Side-chain swaps in a minibinder against a MADF domain

The site on this MADF domain-containing protein from Neoptera posed a mixed chemical problem: greasy and charged side chains lay close together on its helices, beside a largely polar loop. A binder had to cover the greasy ones without leaving the polar groups short of partners. All structures and binding effects described here were computed, and none was measured.

Target sequence: MANLIKFGSTEVFKFIEIYRSHECLWDTSNQNYKNRDMRNAALSSFAEELGIDGFGPKEITTKIKNIRSQYLQEKKKIRASTGTGSSTEDVYHPKLQWFNLLDSFLVASAEPRTTCSNLVS

Starting binder, 66 residues: SMKRIKRIIFLIREIRVWSRRFIAVLRAMKDPAKNNPKARKYLKYQSGQNRAYLKYLRNELKKKLQ

Predicted starting complex, target first:
Amino acid sequence: MANLIKFGSTEVFKFIEIYRSHECLWDTSNQNYKNRDMRNAALSSFAEELGIDGFGPKEITTKIKNIRSQYLQEKKKIRASTGTGSSTEDVYHPKLQWFNLLDSFLVASAEPRTTCSNLVS
Amino acid sequence: SMKRIKRIIFLIREIRVWSRRFIAVLRAMKDPAKNNPKARKYLKYQSGQNRAYLKYLRNELKKKLQ
């Protein structure tokens, strides 16, 4: 839980840009993906780049986990929205304005090559 | 500084990429082959997401050019 409501869209976009720059934290093909020392170093660097008091590697790990979970749930909602009869244009949820940014680099790593992607129609 | 210049170049490049994505969505919304409620709803959602990120990028670039 990041209870810092100050994470408006600007702060979330910045968080995600920094996350994207640390490939070992999300890219399963990265040679350091399974390297705990390299991942811990990336988290420390991430914390320094954010510069938020009390928001260190532990808080960043939790935020990444929550963002990835929200991303996966949003993909599920989008598929259901295109496959269901949800007719309102406000199926789009403003709280996930950063979905497309995440989707631009997480799609391969967040969706294994198996059926668990829910992209099979 | 080099860090500032690198940031400006990144922002310009990113705006170009995401502007093309946004325009592609707008073109898809005008495409008769995609004129069905489900496709149009998804495309409207996509355009909103792309617009939000472009707004962020433009504001960041504005900050670096001041």

In the starting model, the binder's first helix made salt bridges from Arg7 and Glu14 to the target's Glu17 and Arg20, and laid Trp18 against the target's Asn100, Leu101 and Ser104. Its second helix supplied most of the other contacts. Every swap was made in the binder, and each mutant was compared with the baseline, the best design up to that point.

The first mutant combined p.Lys44Asn, p.Tyr45Leu, p.Tyr56Ser and p.Leu57Phe. Tyr45 had hydrogen-bonded to the target's Glu74 and rested on Ile78 and Tyr92, while Tyr56 had covered Thr10, Phe13 and Glu17, also hydrogen-bonding to Glu17. Leu57 had grazed Glu17, and Lys44 had no steady partner. Predicted binding was much weaker. No reliable pose emerged; losing the broad Tyr56 contact was a plausible cause, though no swap could be blamed individually.

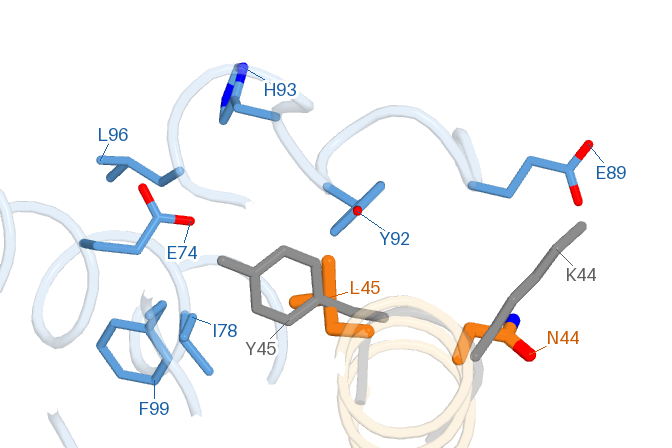
The p.Tyr45Leu and p.Lys44Asn swaps, overlaid on the earlier pose near target Glu74, Ile78 and Tyr92, with old side chains gray, new ones orange and target residues blue. Dashes in these pictures mark polar contacts in a single prediction; the text goes by what most predictions agree on, which may be fewer bonds.

The swap p.Gln46Val replaced a glutamine that hydrogen-bonded to the target's Asn100. Predicted affinity decreased, and the binder could not be placed with confidence. Valine has no polar side-chain group and branches close to the backbone, so it probably suited this spot poorly.

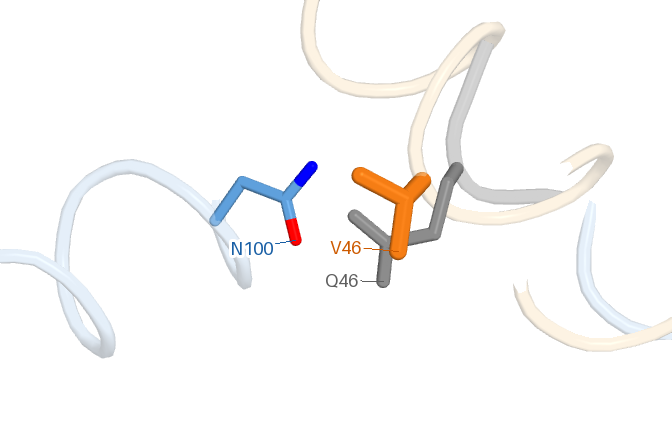
The p.Gln46Val swap beside target Asn100.

Next came p.Gln49Glu, at a residue that hydrogen-bonded to the backbone of the target's Leu96 and Phe99 and lay against Gln97 and Asn100. This was predicted to be harmful, and the pose became uncertain. Glutamate keeps glutamine's shape but cannot donate hydrogen bonds, and its charge would likely be repelled by backbone carbonyls.

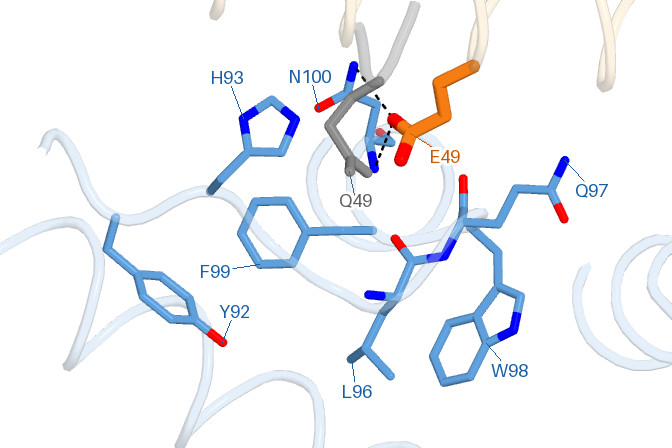
The p.Gln49Glu swap among target Leu96, Gln97, Phe99 and Asn100.

Another mutant carried p.Phe10Trp, p.Arg16Ile, p.Gly48Lys and p.Asn50Tyr. Phe10 had leaned on the target's Glu17, Asn50 had hydrogen-bonded to Asn100, Gly48 had brushed Tyr92, and Arg16 had no lasting contact. Predicted affinity decreased sharply, with no dependable pose. Added bulk at the interface may have been responsible, but the swaps could not be separated here.

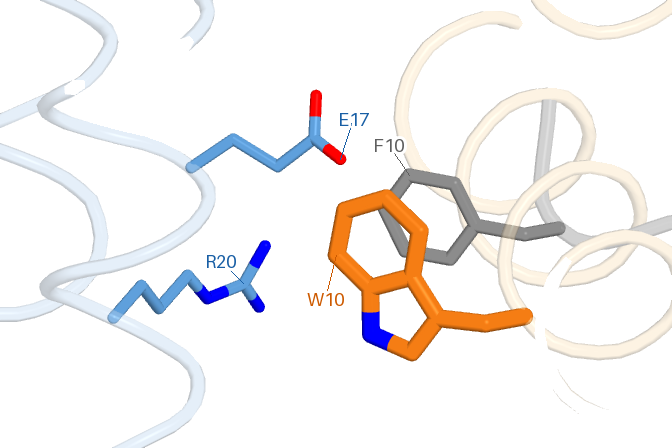
The p.Phe10Trp swap near target Glu17 and Arg20.

Made alone, p.Asn50Tyr again replaced the small amide bonded to the target's Asn100. Predicted binding was far weaker, and the pose was again unresolved. The ring probably did not fit, and this swap could have been enough to explain the preceding result.

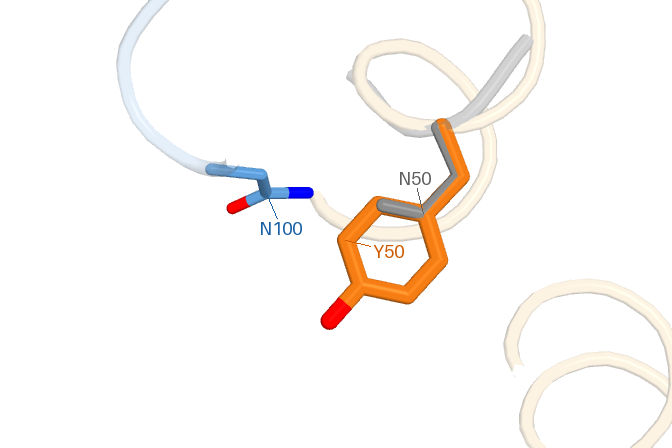
The p.Asn50Tyr swap, overlaid on the earlier pose beside target Asn100.

With p.Tyr42His, a smaller, more polar ring replaced one that had rested on the target's Ile78. Predicted binding was stronger, and this mutant became the baseline. The pose shifted: His42 had no steady partner, binder Lys41 settled against the target's His93, and binder Tyr45 and Tyr53 lost their hydrogen bonds to Glu74 and Glu17, respectively. These contacts did not readily explain the gain, which may have come from the new seating as a whole.

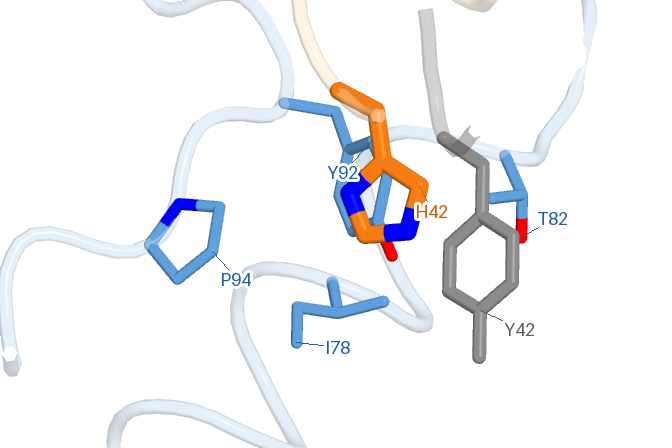
The p.Tyr42His swap near target Ile78, Thr82, Tyr92 and Pro94.

The swap p.Tyr56Arg removed a ring that now covered the target's Thr10, Phe13 and Lys14 and hydrogen-bonded to Glu17. It was predicted to be very harmful, leaving no trustworthy pose. Arginine could in principle pair with Glu17, but it probably replaced the aromatic packing poorly and brought positive charge near Lys14.

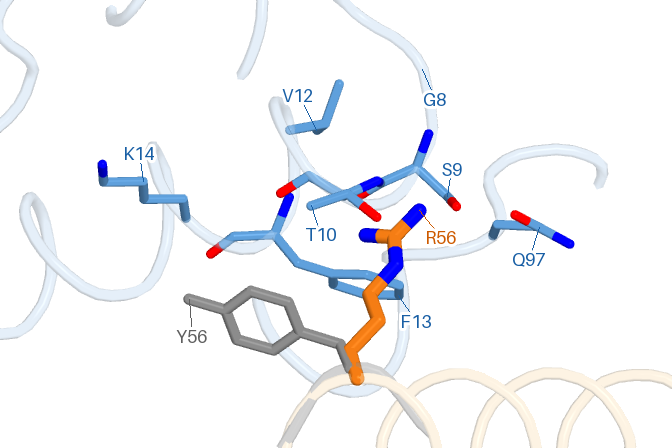
The p.Tyr56Arg swap, overlaid on the earlier pose near target Thr10, Phe13 and Lys14.

In p.Tyr53His, the outgoing tyrosine had lain against the target's Phe13 and Leu101. Predicted affinity increased, and the swap was carried forward. His53 kept both contacts. Elsewhere, binder His42 now packed against and hydrogen-bonded to the target's His93, and binder Ala52 met Gln97, although binder Asn50 lost its bond to Asn100. The smaller ring may have let the helix sit more snugly.

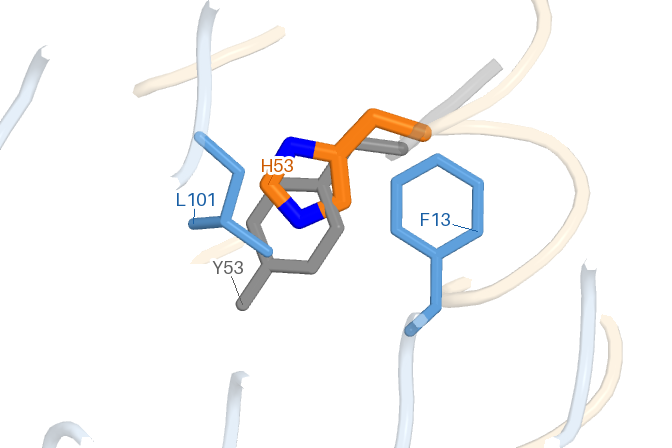
The p.Tyr53His swap against target Phe13 and Leu101.

The swap p.Asn59Lys altered a residue with no regular target contact. Predicted binding was essentially unchanged, so the baseline stayed. The lysine only skimmed the target's Thr10, probably too peripheral a contact to matter.

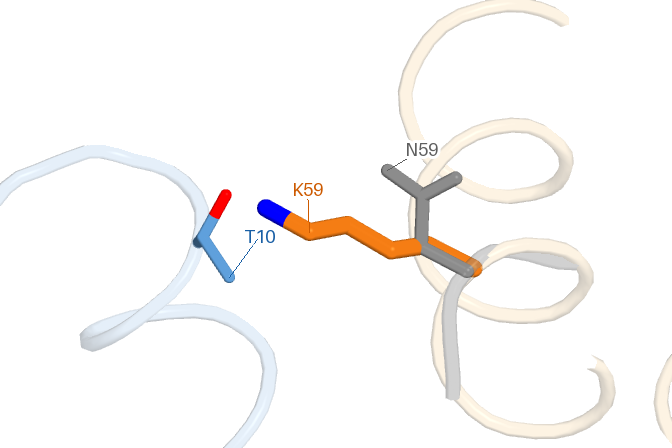
The p.Asn59Lys swap near target Thr10.

Binder Lys41 was only in light contact with the target's His93 when p.Lys41Gly removed its side chain. Predicted affinity decreased steeply. The pose moved, Gly41 grazed the target's Val91, and binder His42 left His93 for Ile78. Binder Gln46 traded one kind of hydrogen bond to Asn100 for another, and binder Asn50 regained its own. Glycine may have loosened the helix that presented His42 to the loop.

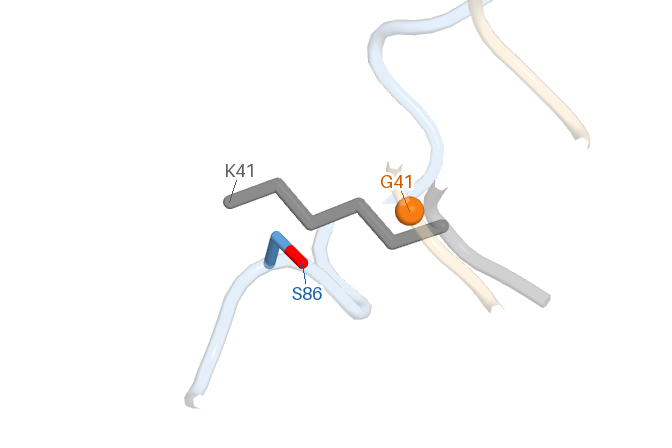
The p.Lys41Gly swap near target Ser86, with the old binder overlaid on the new pose.

The swap p.Ala52Tyr put a large ring where a methyl group had met the target's Phe13 and Gln97. Predicted binding was much weaker. Tyr52 kept both contacts and even added a hydrogen bond to the target's Ser9, so the contacts alone did not explain the loss. Its bulk may have hindered close approach of the helix.

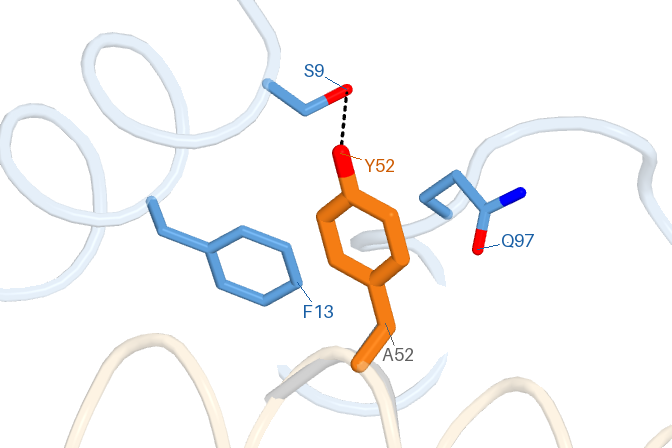
The p.Ala52Tyr swap near target Ser9, Phe13 and Gln97.

The reversal p.His42Tyr replaced the histidine that packed against and hydrogen-bonded to the target's His93. It was predicted to be strongly harmful, and no clear pose remained. Tyrosine was probably too long to reproduce the histidine pairing.

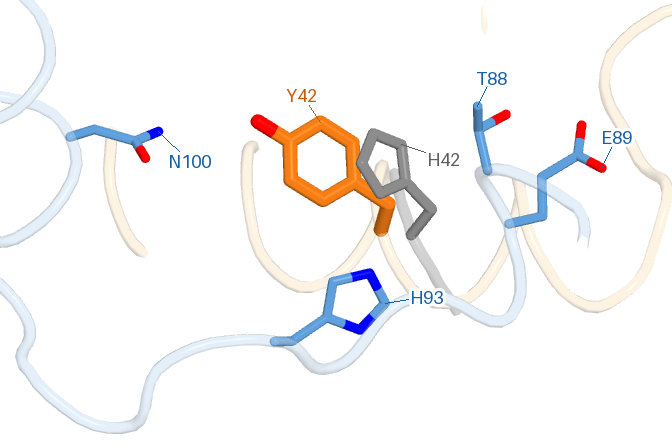
The p.His42Tyr swap, overlaid on the earlier pose near target Glu89 and His93.

The swap p.Gln49Glu was then repeated on the current baseline, where the glutamine hydrogen-bonded to the backbone of the target's Leu96, Phe99 and Asn100 and touched Gln97. Predicted affinity decreased greatly, again without a credible pose. Both results pointed to a need for a neutral hydrogen-bond donor here.

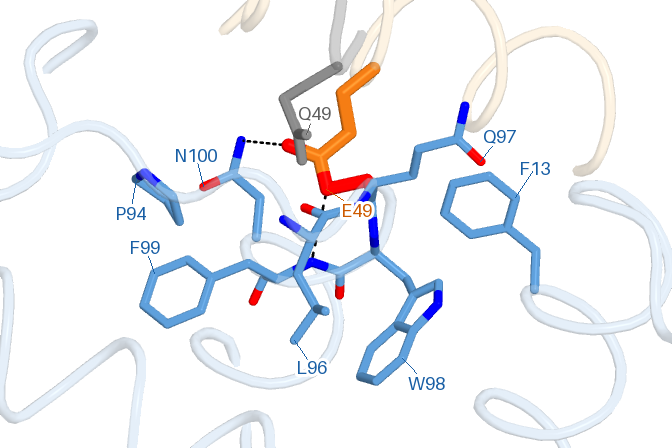
The p.Gln49Glu swap near target Leu96, Gln97, Phe99 and Asn100.

On the first helix, p.Phe10Leu replaced the ring lying against the target's Glu17. Predicted binding was far weaker, and the binder's placement became doubtful. Leucine is also greasy, so the flat shape of phenylalanine probably mattered, whether for covering the target or for holding the binder's helices together.

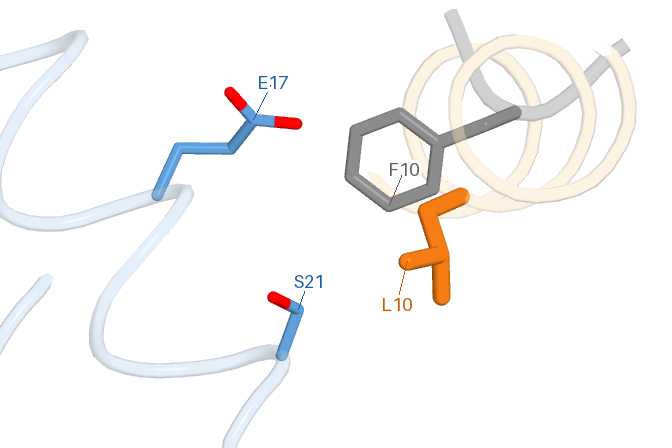
The p.Phe10Leu swap near target Glu17 and Ser21.

With p.His42Phe, the ring paired with the target's His93 lost its nitrogens. This was predicted to be harmful. Phe42 lay against the target's Cys116 and Leu119 instead, and binder Tyr45 took over from Gln49 in hydrogen-bonding to the Leu96 backbone. Together with the tyrosine results, this suggested that the position favored a compact polar ring.

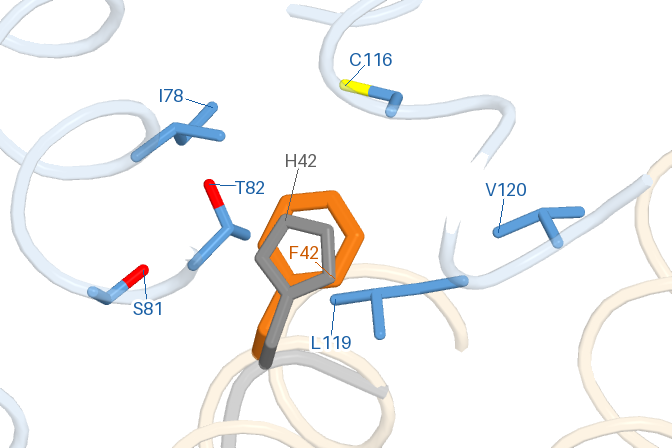
The p.His42Phe swap near target Ile78, Cys116 and Leu119, with the old binder overlaid on the new pose.

A further mutant combined p.Val25Thr, p.Tyr45Leu, p.Gln46Ser and p.Lys64Glu. Tyr45 had rested on the target's His93 and Pro94, and Gln46 had hydrogen-bonded to Asn100, while Val25 and Lys64 had no steady partners. Predicted affinity increased, making this the new baseline. Leu45 stayed on His93, Ser46 made both side-chain and backbone hydrogen bonds with Asn100, and Thr25 and Glu64 still had no steady contact. Binder Gln49 gained bonds to the Pro94 backbone and Asn100, and binder Asn50 rejoined Asn100. Smaller side chains at 45 and 46 may have let this network close up, but no single swap could be credited. The result also showed that Leu45, present in the first mutant, was tolerable in this setting.

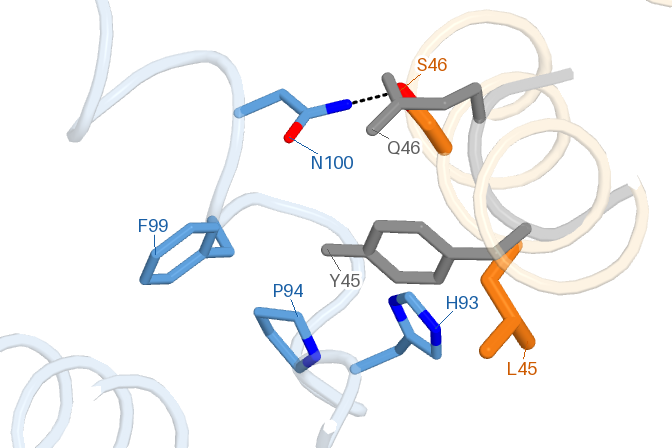
The p.Tyr45Leu and p.Gln46Ser swaps near target His93, Pro94, Phe99 and Asn100.

That mutant was the best overall, with a confidently modelled interface and much stronger predicted binding than the start. It carried p.Val25Thr, p.Tyr42His, p.Tyr45Leu, p.Gln46Ser, p.Tyr53His and p.Lys64Glu.

Final binder: SMKRIKRIIFLIREIRVWSRRFIATLRAMKDPAKNNPKARKHLKLSSGQNRAHLKYLRNELKKELQ

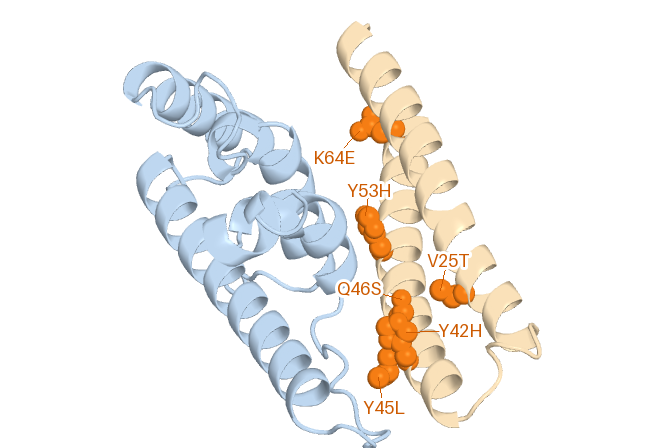
The whole final complex, with the target pale blue, the binder pale orange and side chains that differ from the start as orange spheres.

Taken together, the predictions favored neutral polar side chains facing the target's Asn100 and the nearby backbone: glutamine at binder position 49, asparagine at 50, and serine or glutamine at 46. At the target's His93 they favored histidine at 42, flanked by Leu45 and by Lys41, which ended in a salt bridge with the target's Asp90. The patch around the target's Phe13 and Glu17 was best served by binder Tyr56 and Phe10, with compact Ala52 and His53 alongside. The binder's Arg7 and Glu14 salt bridges and Trp18 contact were present in both the starting and final designs but were never tested. The predictions argued against glutamate at 49, valine at 46, glycine at 41, tyrosine at 50 or 52, larger rings at 42, and giving up the aromatic side chain at 10 or 56.